The target is an aromatic compound catabolic protein from Loigolactobacillus: MNLIEFLGIETVKQTAEQVVLRLPVTDQLKQPFGLVHGGINAVLAETAASLGANESARAWHKIAVGVDLEVHHLRAVQAGVLEATATPIHAGKTVQAWQVELTETTKQVVTASATVTLLLQKQARV

The starting binder is a nanobody: EVQLVESGGGVVQPGGSLRLSCAASGSIADTFLMAWYRQAPGKQRELVALIFSSGRIFSADSVKGRFTISRVNAKDTVYLQMNSLRPEDTALYYCYMDELVDGRTVPYWGQGTLVTVSS

Computed backbone of the complex, before any changes:
Amino acid sequence: MNLIEFLGIETVKQTAEQVVLRLPVTDQLKQPFGLVHGGINAVLAETAASLGANESARAWHKIAVGVDLEVHHLRAVQAGVLEATATPIHAGKTVQAWQVELTETTKQVVTASATVTLLLQKQARV
Amino acid sequence: EVQLVESGGGVVQPGGSLRLSCAASGSIADTFLMAWYRQAPGKQRELVALIFSSGRIFSADSVKGRFTISRVNAKDTVYLQMNSLRPEDTALYYCYMDELVDGRTVPYWGQGTLVTVSS
Repeated sequence: MNLIEFLGIETVKQTAEQVVLRLPVTDQLKQPFGLVHGGINAVLAETAASLGANESARAWHKIAVGVDLEVHHLRAVQAGVLEATATPIHAGKTVQAWQVELTETTKQVVTASATVTLLLQKQARV
Repeated sequence: EVQLVESGGGVVQPGGSLRLSCAASGSIADTFLMAWYRQAPGKQRELVALIFSSGRIFSADSVKGRFTISRVNAKDTVYLQMNSLRPEDTALYYCYMDELVDGRTVPYWGQGTLVTVSS
């Protein structure tokens, strides 16, 4: 069971132009005070951007590897459904940058914002 | 305008069973997530079970093995089969559905159906 399956992340849309992930808030995502752990925002942002970057990287026989992640945690979350929407800022053949907006969908509020930088590398083994 | 219509709640003895159902009263273009939540008096609303459009299911640990969520093929209808009911399952049960519209989630909530488990 990989991390995505373990956390319960569902991919709703996955293209080179947009990735949408959803994650129902469950107790396993919460820190000791009952709020969703801020690291969950980081996992969602990294995952969404990586999936998006890999959509175009495949055409160039490359894989996208995250090299920088910056997350601004804007609102605490206790319940509902988290959604990460990733869109490219720059989708180059060597470097990509993606913007990720995180929302809690049952209240439709922005909860975090992130930027992910990825390097596209040739696949070491096929 | 679109309302979720819940049914199947009621009073039942411990160990009994109930089946909740929920359907959209109007049209929801693309339903991606369907779920049941519950809220006991004085407690926070909690996820009971959900099903994604992919068919992947999640259930809370407190109901695993007792409750089963299901959906009707590509329709806006979701069920919760509740078996081996316990007094702590007493709560107002809410139906939740959403759709993805132009890259955004649009949530829908039911008004709730009461389940009471008592002798």

The site is mostly beta strand, including target E10, V12, K13, Q18, V20, R22, P24 and E83, bordered by loops such as G8–I9 and T105–K107. Numbering is sequential along each chain, with no antibody scheme. All structures and binding effects here are computed, not measured. Each candidate is compared with the parent sequence, the best design so far.

What do R56Q in CDR2 and L100G in CDR3 do together? The starting nanobody has no reliable placement on the target, so neither old residue has known contacts. The candidate is predicted to bind worse. It too is unplaced, leaving no contacts to explain why.

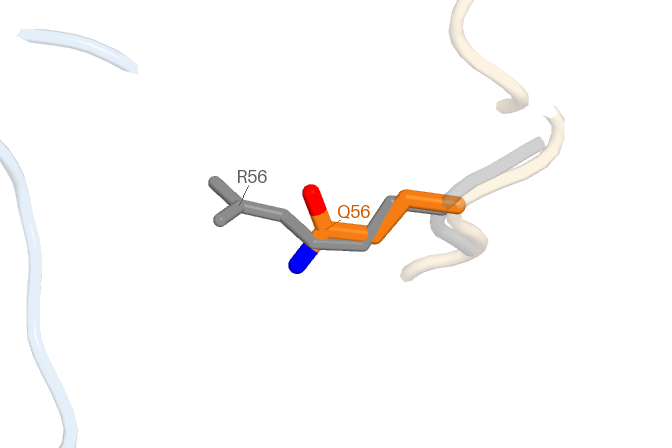
R56Q with the old binder overlaid on the new pose and no target residue near enough to draw; close-ups show old side chains in gray, new in orange and target residues in blue. Only one of the repeated predictions is pictured each time, with dashes for its possible hydrogen bonds; the text goes by what most predictions agree on, which may be fewer bonds.

What about R104K, which swaps one positive CDR3 residue for another in the still unplaced nanobody? The result is a large predicted gain, and this becomes the parent sequence. The nanobody now adopts a defined pose, yet K104 makes no consistent contact with the target, so its contacts don't explain the gain.

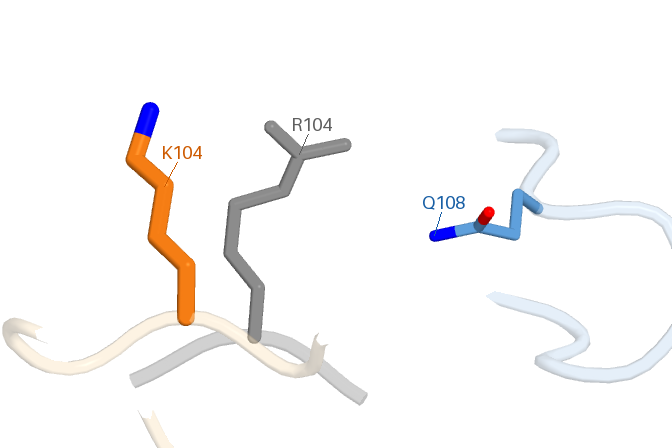
R104K near target Q108.

How does L100F fare, given that the leucine rests against target V12 and K13? It is predicted to be deleterious. Phenylalanine keeps both contacts and adds target V20, but a rigid ring may fit this surface less well than a branched chain.

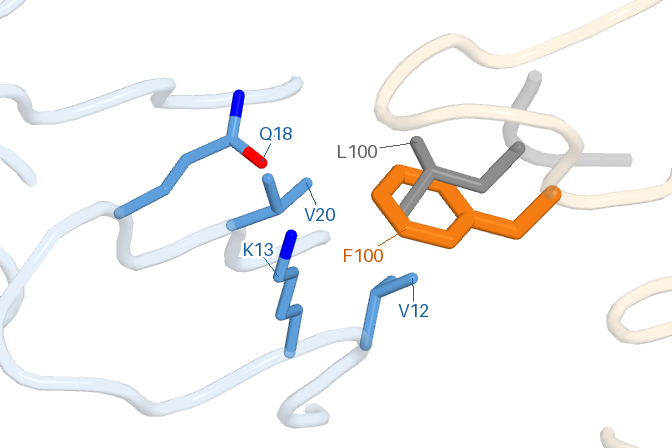
L100F with target V12, K13, Q18 and V20.

What happens with D98S, at a CDR3 aspartate that forms a salt bridge with target R22? The candidate is predicted to bind far worse. Its pose becomes uncertain, probably because a short, neutral serine cannot replace the charge pairing.

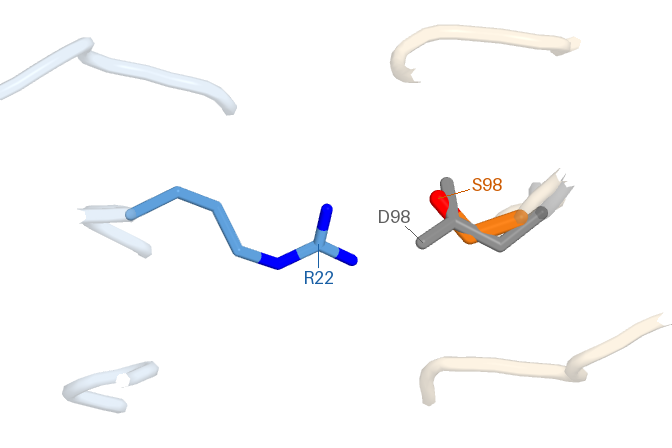
D98S overlaid on the parent's pose, with target R22.

And F32N with F52R? In CDR1, F32 lies against target E10, T11 and V12, while F52 in CDR2 covers target E10, R22 and P24. The predicted loss is large, and no dependable pose remains. Both nonpolar rings are gone, and the new arginine may also repel target R22.

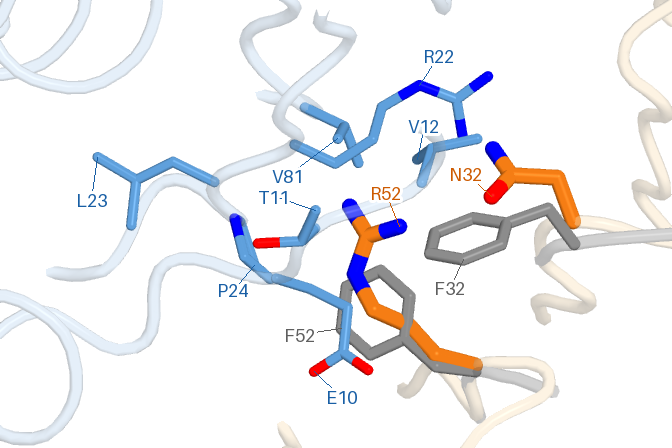
F32N and F52R overlaid on the parent's pose, with target residues including E10, V12, R22 and P24.

What if F32N is paired with F52T, putting a small, neutral residue where the ring meets target E10, R22 and P24? This too is predicted to bind far worse. The pose dissolves without any added charge, which points to lost aromatic packing, though either mutation could be responsible.

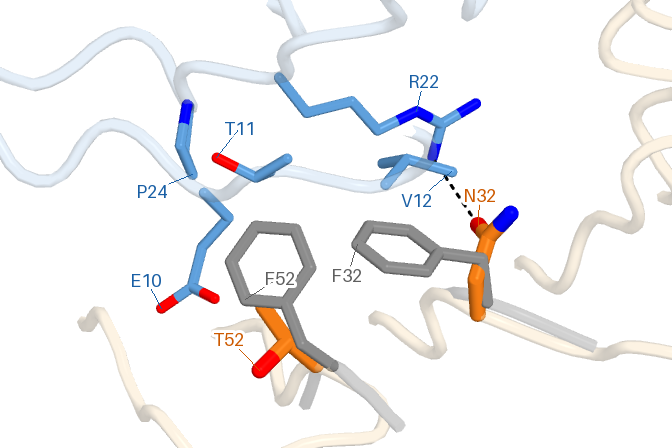
F32N and F52T with target E10, T11, V12, R22 and P24.

How does L100A, which shortens the side chain touching target V12 and K13, compare? It is predicted to be strongly deleterious. The nanobody can no longer be placed with confidence, suggesting that a methyl group is too small to cover this patch.

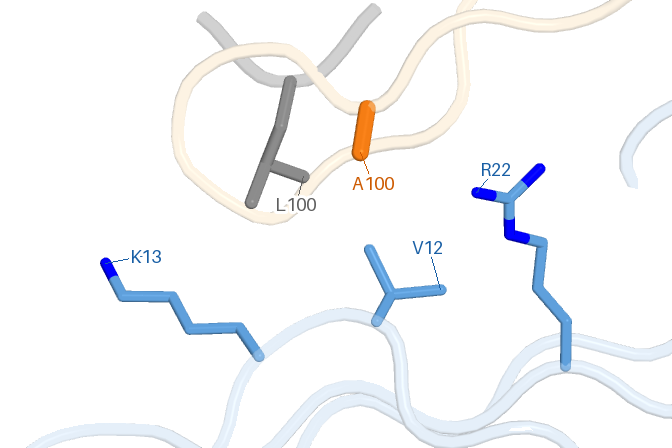
L100A with target V12, K13 and R22.

What does G103P do in CDR3, where the glycine backbone hydrogen-bonds to target Q18? It brings a large predicted loss. The pose is undefined, plausibly because proline restricts the backbone and lacks an amide hydrogen, either of which could disrupt that bond.

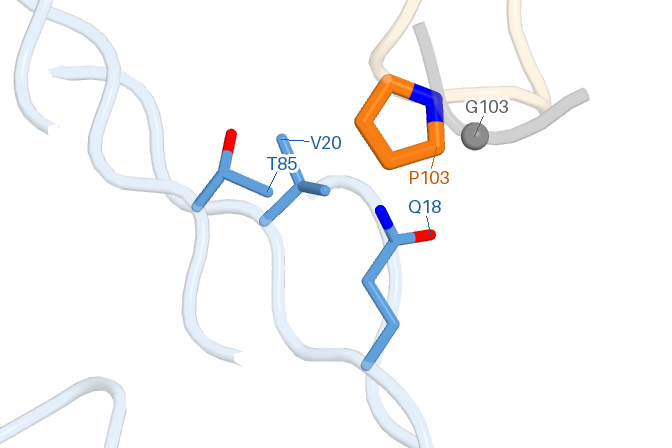
G103P overlaid on the parent's pose, with target Q18, V20 and T85.

What about R56N with Y96S? R56 forms a salt bridge with target E10, touches G8 and hydrogen-bonds to the backbone of E5 and I9, while Y96 in CDR3 only grazes target T105. The pair is predicted to bind far worse, and no clear pose survives. Asparagine lacks arginine's reach and charge, a likely cause, though Y96S may contribute.

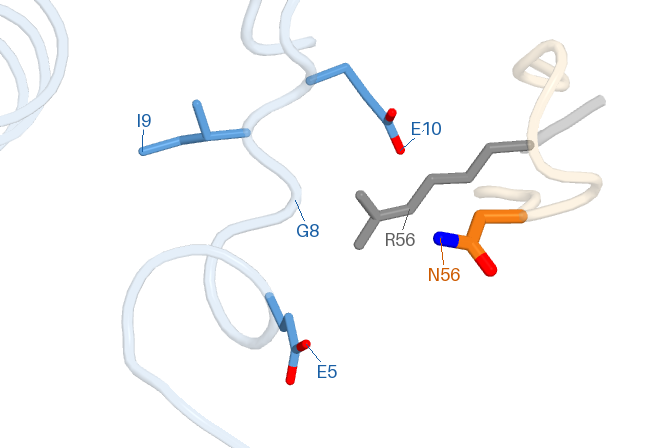
R56N with target E5, G8, I9 and E10.

How do F32Y and L33M work out in CDR1? F32 contacts target E10, T11 and V12, and L33 sits against target V81. The candidate is predicted to bind better and becomes the parent sequence. Y32 retains only V12 and M33 keeps V81, so the contacts neither explain the gain nor show which mutation supplies it.

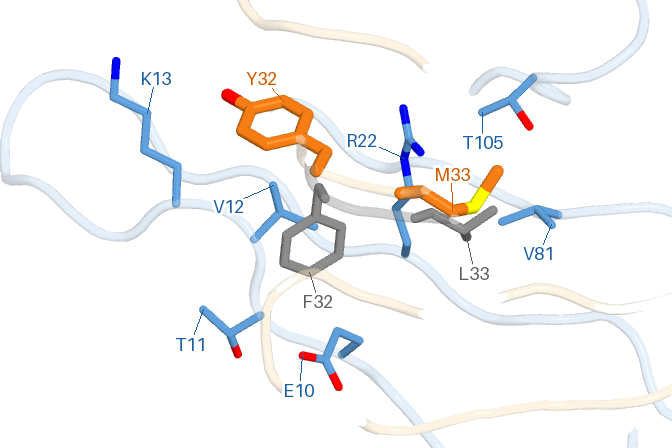
F32Y and L33M with target residues including E10, T11, V12 and V81.

What comes of R56K with Y96E? Here R56 pairs with target E10 and both touches G8 and bonds to its backbone, while Y96 brushes target R22, T105 and Q108. The combination is predicted to be strongly deleterious, with no trustworthy pose. Lysine keeps the charge but may miss arginine's hydrogen-bond geometry, or the new glutamate may be at fault.

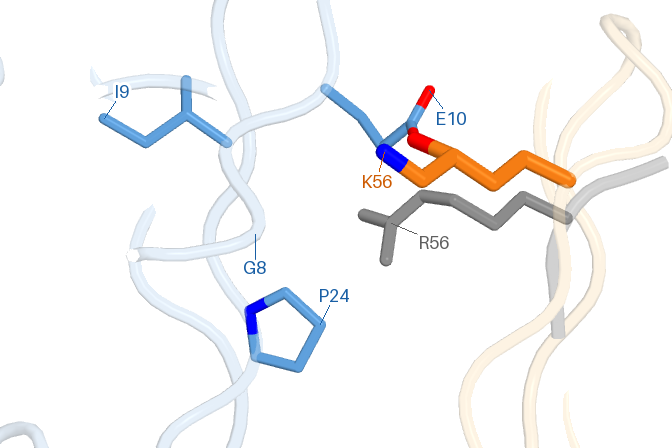
R56K with target G8, I9, E10 and P24.

And F52V with G103L, changing the ring over target E10, R22 and P24 and the glycine bonded to target Q18? The prediction is much worse binding. The pose becomes unreliable: valine probably covers too little surface, and leucine may distort a turn suited to glycine.

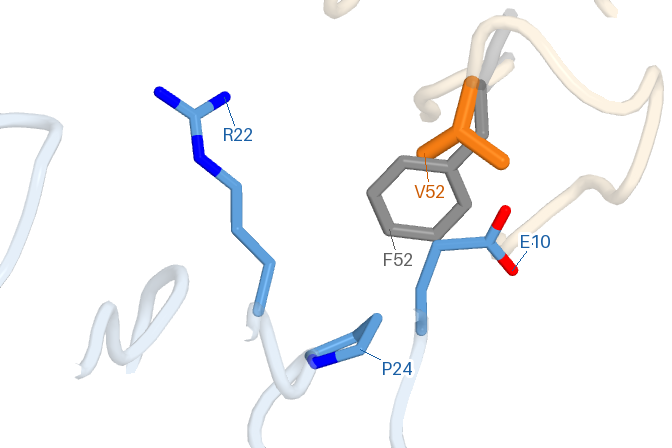
F52V overlaid on the parent's pose, with target E10, R22 and P24.

What follows from Y32F with Y96T? Y32 leans on target V12, and Y96 only skims target R22, T105 and Q108. The predicted gain is large, making this the parent sequence. The restored F32 touches target V12 and R22, while T96 has no lasting contact. Elsewhere, binder R56 bonds to the target's I9 backbone and binder T105 settles against target E83, though binder P107 eases off target Q108. The nanobody may simply seat better, but neither mutation can be credited alone.

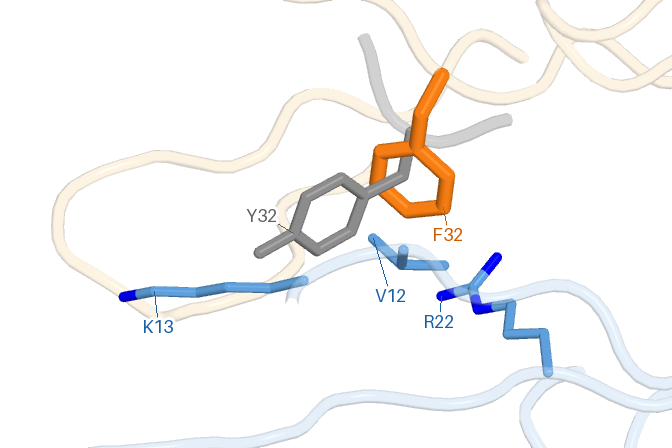
Y32F with target V12, K13 and R22.

How does L100H behave in place of the leucine on target V12 and K13? It is predicted to bind far worse. Histidine touches target V12 and V20 but leaves K13, and the binder loses the R56 bond to target I9 and the packing of its T105 against target E83. A polar ring seems a poor match for these valines.

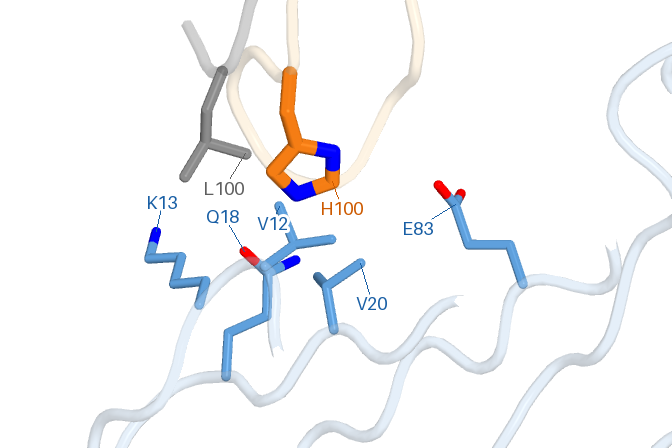
L100H with target V12, K13, Q18, V20 and E83.

What does R56Y do to an arginine that engages target E10 and the I9 backbone? It causes a large predicted loss and leaves the pose unresolved. This mutation comes alone, so it supports the idea that this spot needs a long, positive hydrogen-bond donor.

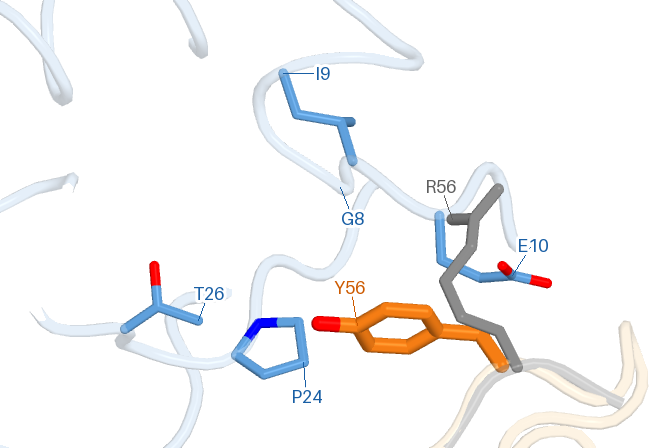
R56Y overlaid on the parent's pose, with target G8, I9, E10, P24 and T26.

What about S54H with T105V? Binder S54 in CDR2 hydrogen-bonds to target E10, and binder T105 in CDR3 bonds to target R22 and E83, also nestling against the latter. The candidate is predicted to bind much worse, with no settled pose. Both hydroxyls disappear: valine's side chain cannot hydrogen-bond, and histidine may be too bulky.

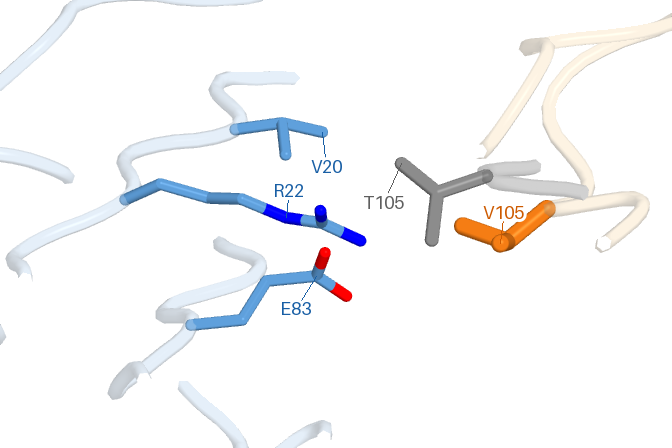
Binder T105V overlaid on the parent's pose, with target V20, R22 and E83.

How does P107L fare, at a CDR3 proline in faint contact with target Q108? It is predicted to be deleterious. Leucine only grazes target T105, T106 and Q108. Binder D98 gains packing against target R22, but the R56 bond to target I9 and the packing of binder T105 on target E83 are lost. Proline may help hold the loop's shape.

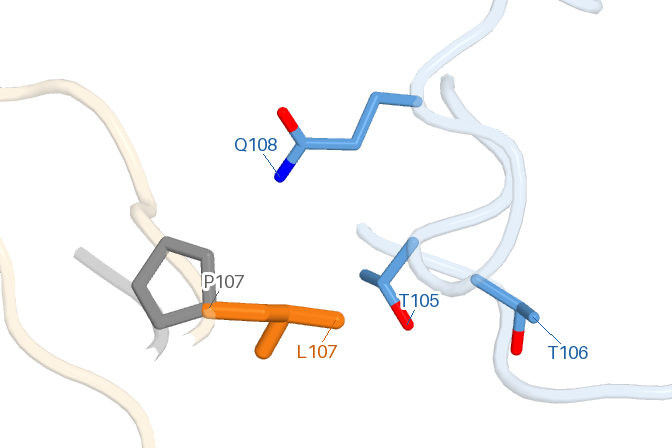
P107L with target T105, T106 and Q108.

What do M33A and F52Y do together? M33 now just brushes target R22, and F52 covers target E10, R22 and P24. The predicted loss is large, although both new residues keep those contacts. Binder G103 switches its backbone bond from target Q18 to T85, binder T105 stops packing against target E83, and binder L100 reaches target V20. Binder D61 also presses against the like-charged target D27. The interface appears to shift unfavorably, and either mutation could be the cause.

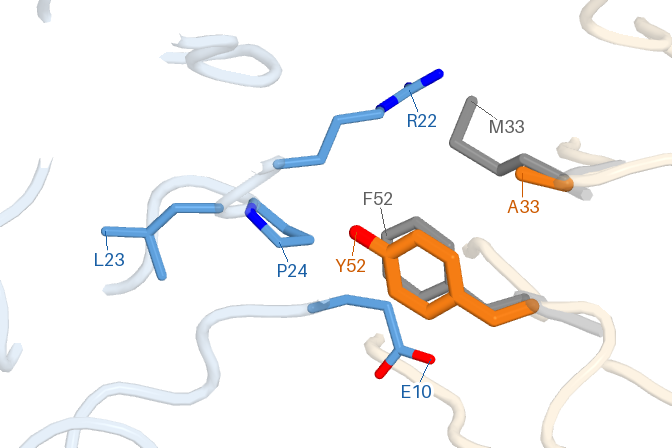
M33A and F52Y with target E10, R22, L23 and P24.

The best design carries L33M, Y96T and R104K, has a confidently modelled interface and is predicted to bind far better than the start: EVQLVESGGGVVQPGGSLRLSCAASGSIADTFMMAWYRQAPGKQRELVALIFSSGRIFSADSVKGRFTISRVNAKDTVYLQMNSLRPEDTALYYCTMDELVDGKTVPYWGQGTLVTVSS

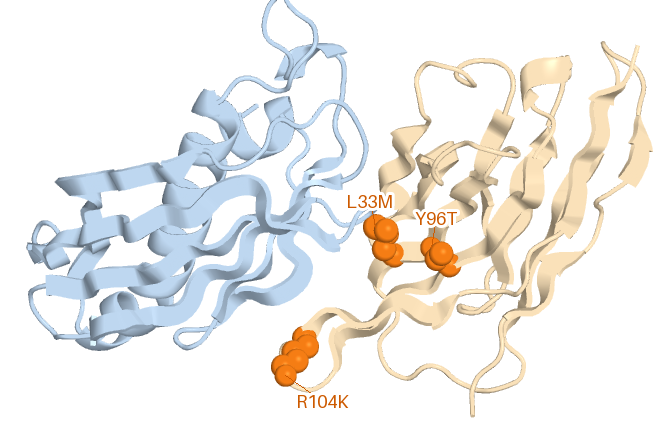
The final complex, with the target in pale blue, the binder in pale orange and side chains that differ from the start as orange spheres.

Against this target, the predictions favor complementary charges ringed by well-fitted nonpolar contacts. Binder D98 pairs with target R22, and binder R56 pairs with target E10 while bonding to the nearby backbone. Leucine at binder position 100 suits target V12 and K13 better than alanine or either ring tried. Glycine at 103 keeps the bond to target Q18, and proline is preferred to leucine at 107.

Evidence from paired mutations is less direct, but favors an aromatic ring at binder position 32 over target V12, phenylalanine at 52 over target R22 and P24, and small hydroxyl residues at 54 and 105 for target E10, R22 and E83. Binder Y37, L47, L50 and F58 add untested packing against target T106, G80, P24 and T26. The predictions argue against neutralizing either salt bridge, replacing the aromatic rings with small or polar residues, or stiffening position 103. They also show that direct contacts are only part of the story, since the three retained mutations sit at positions that touch the target lightly or not at all.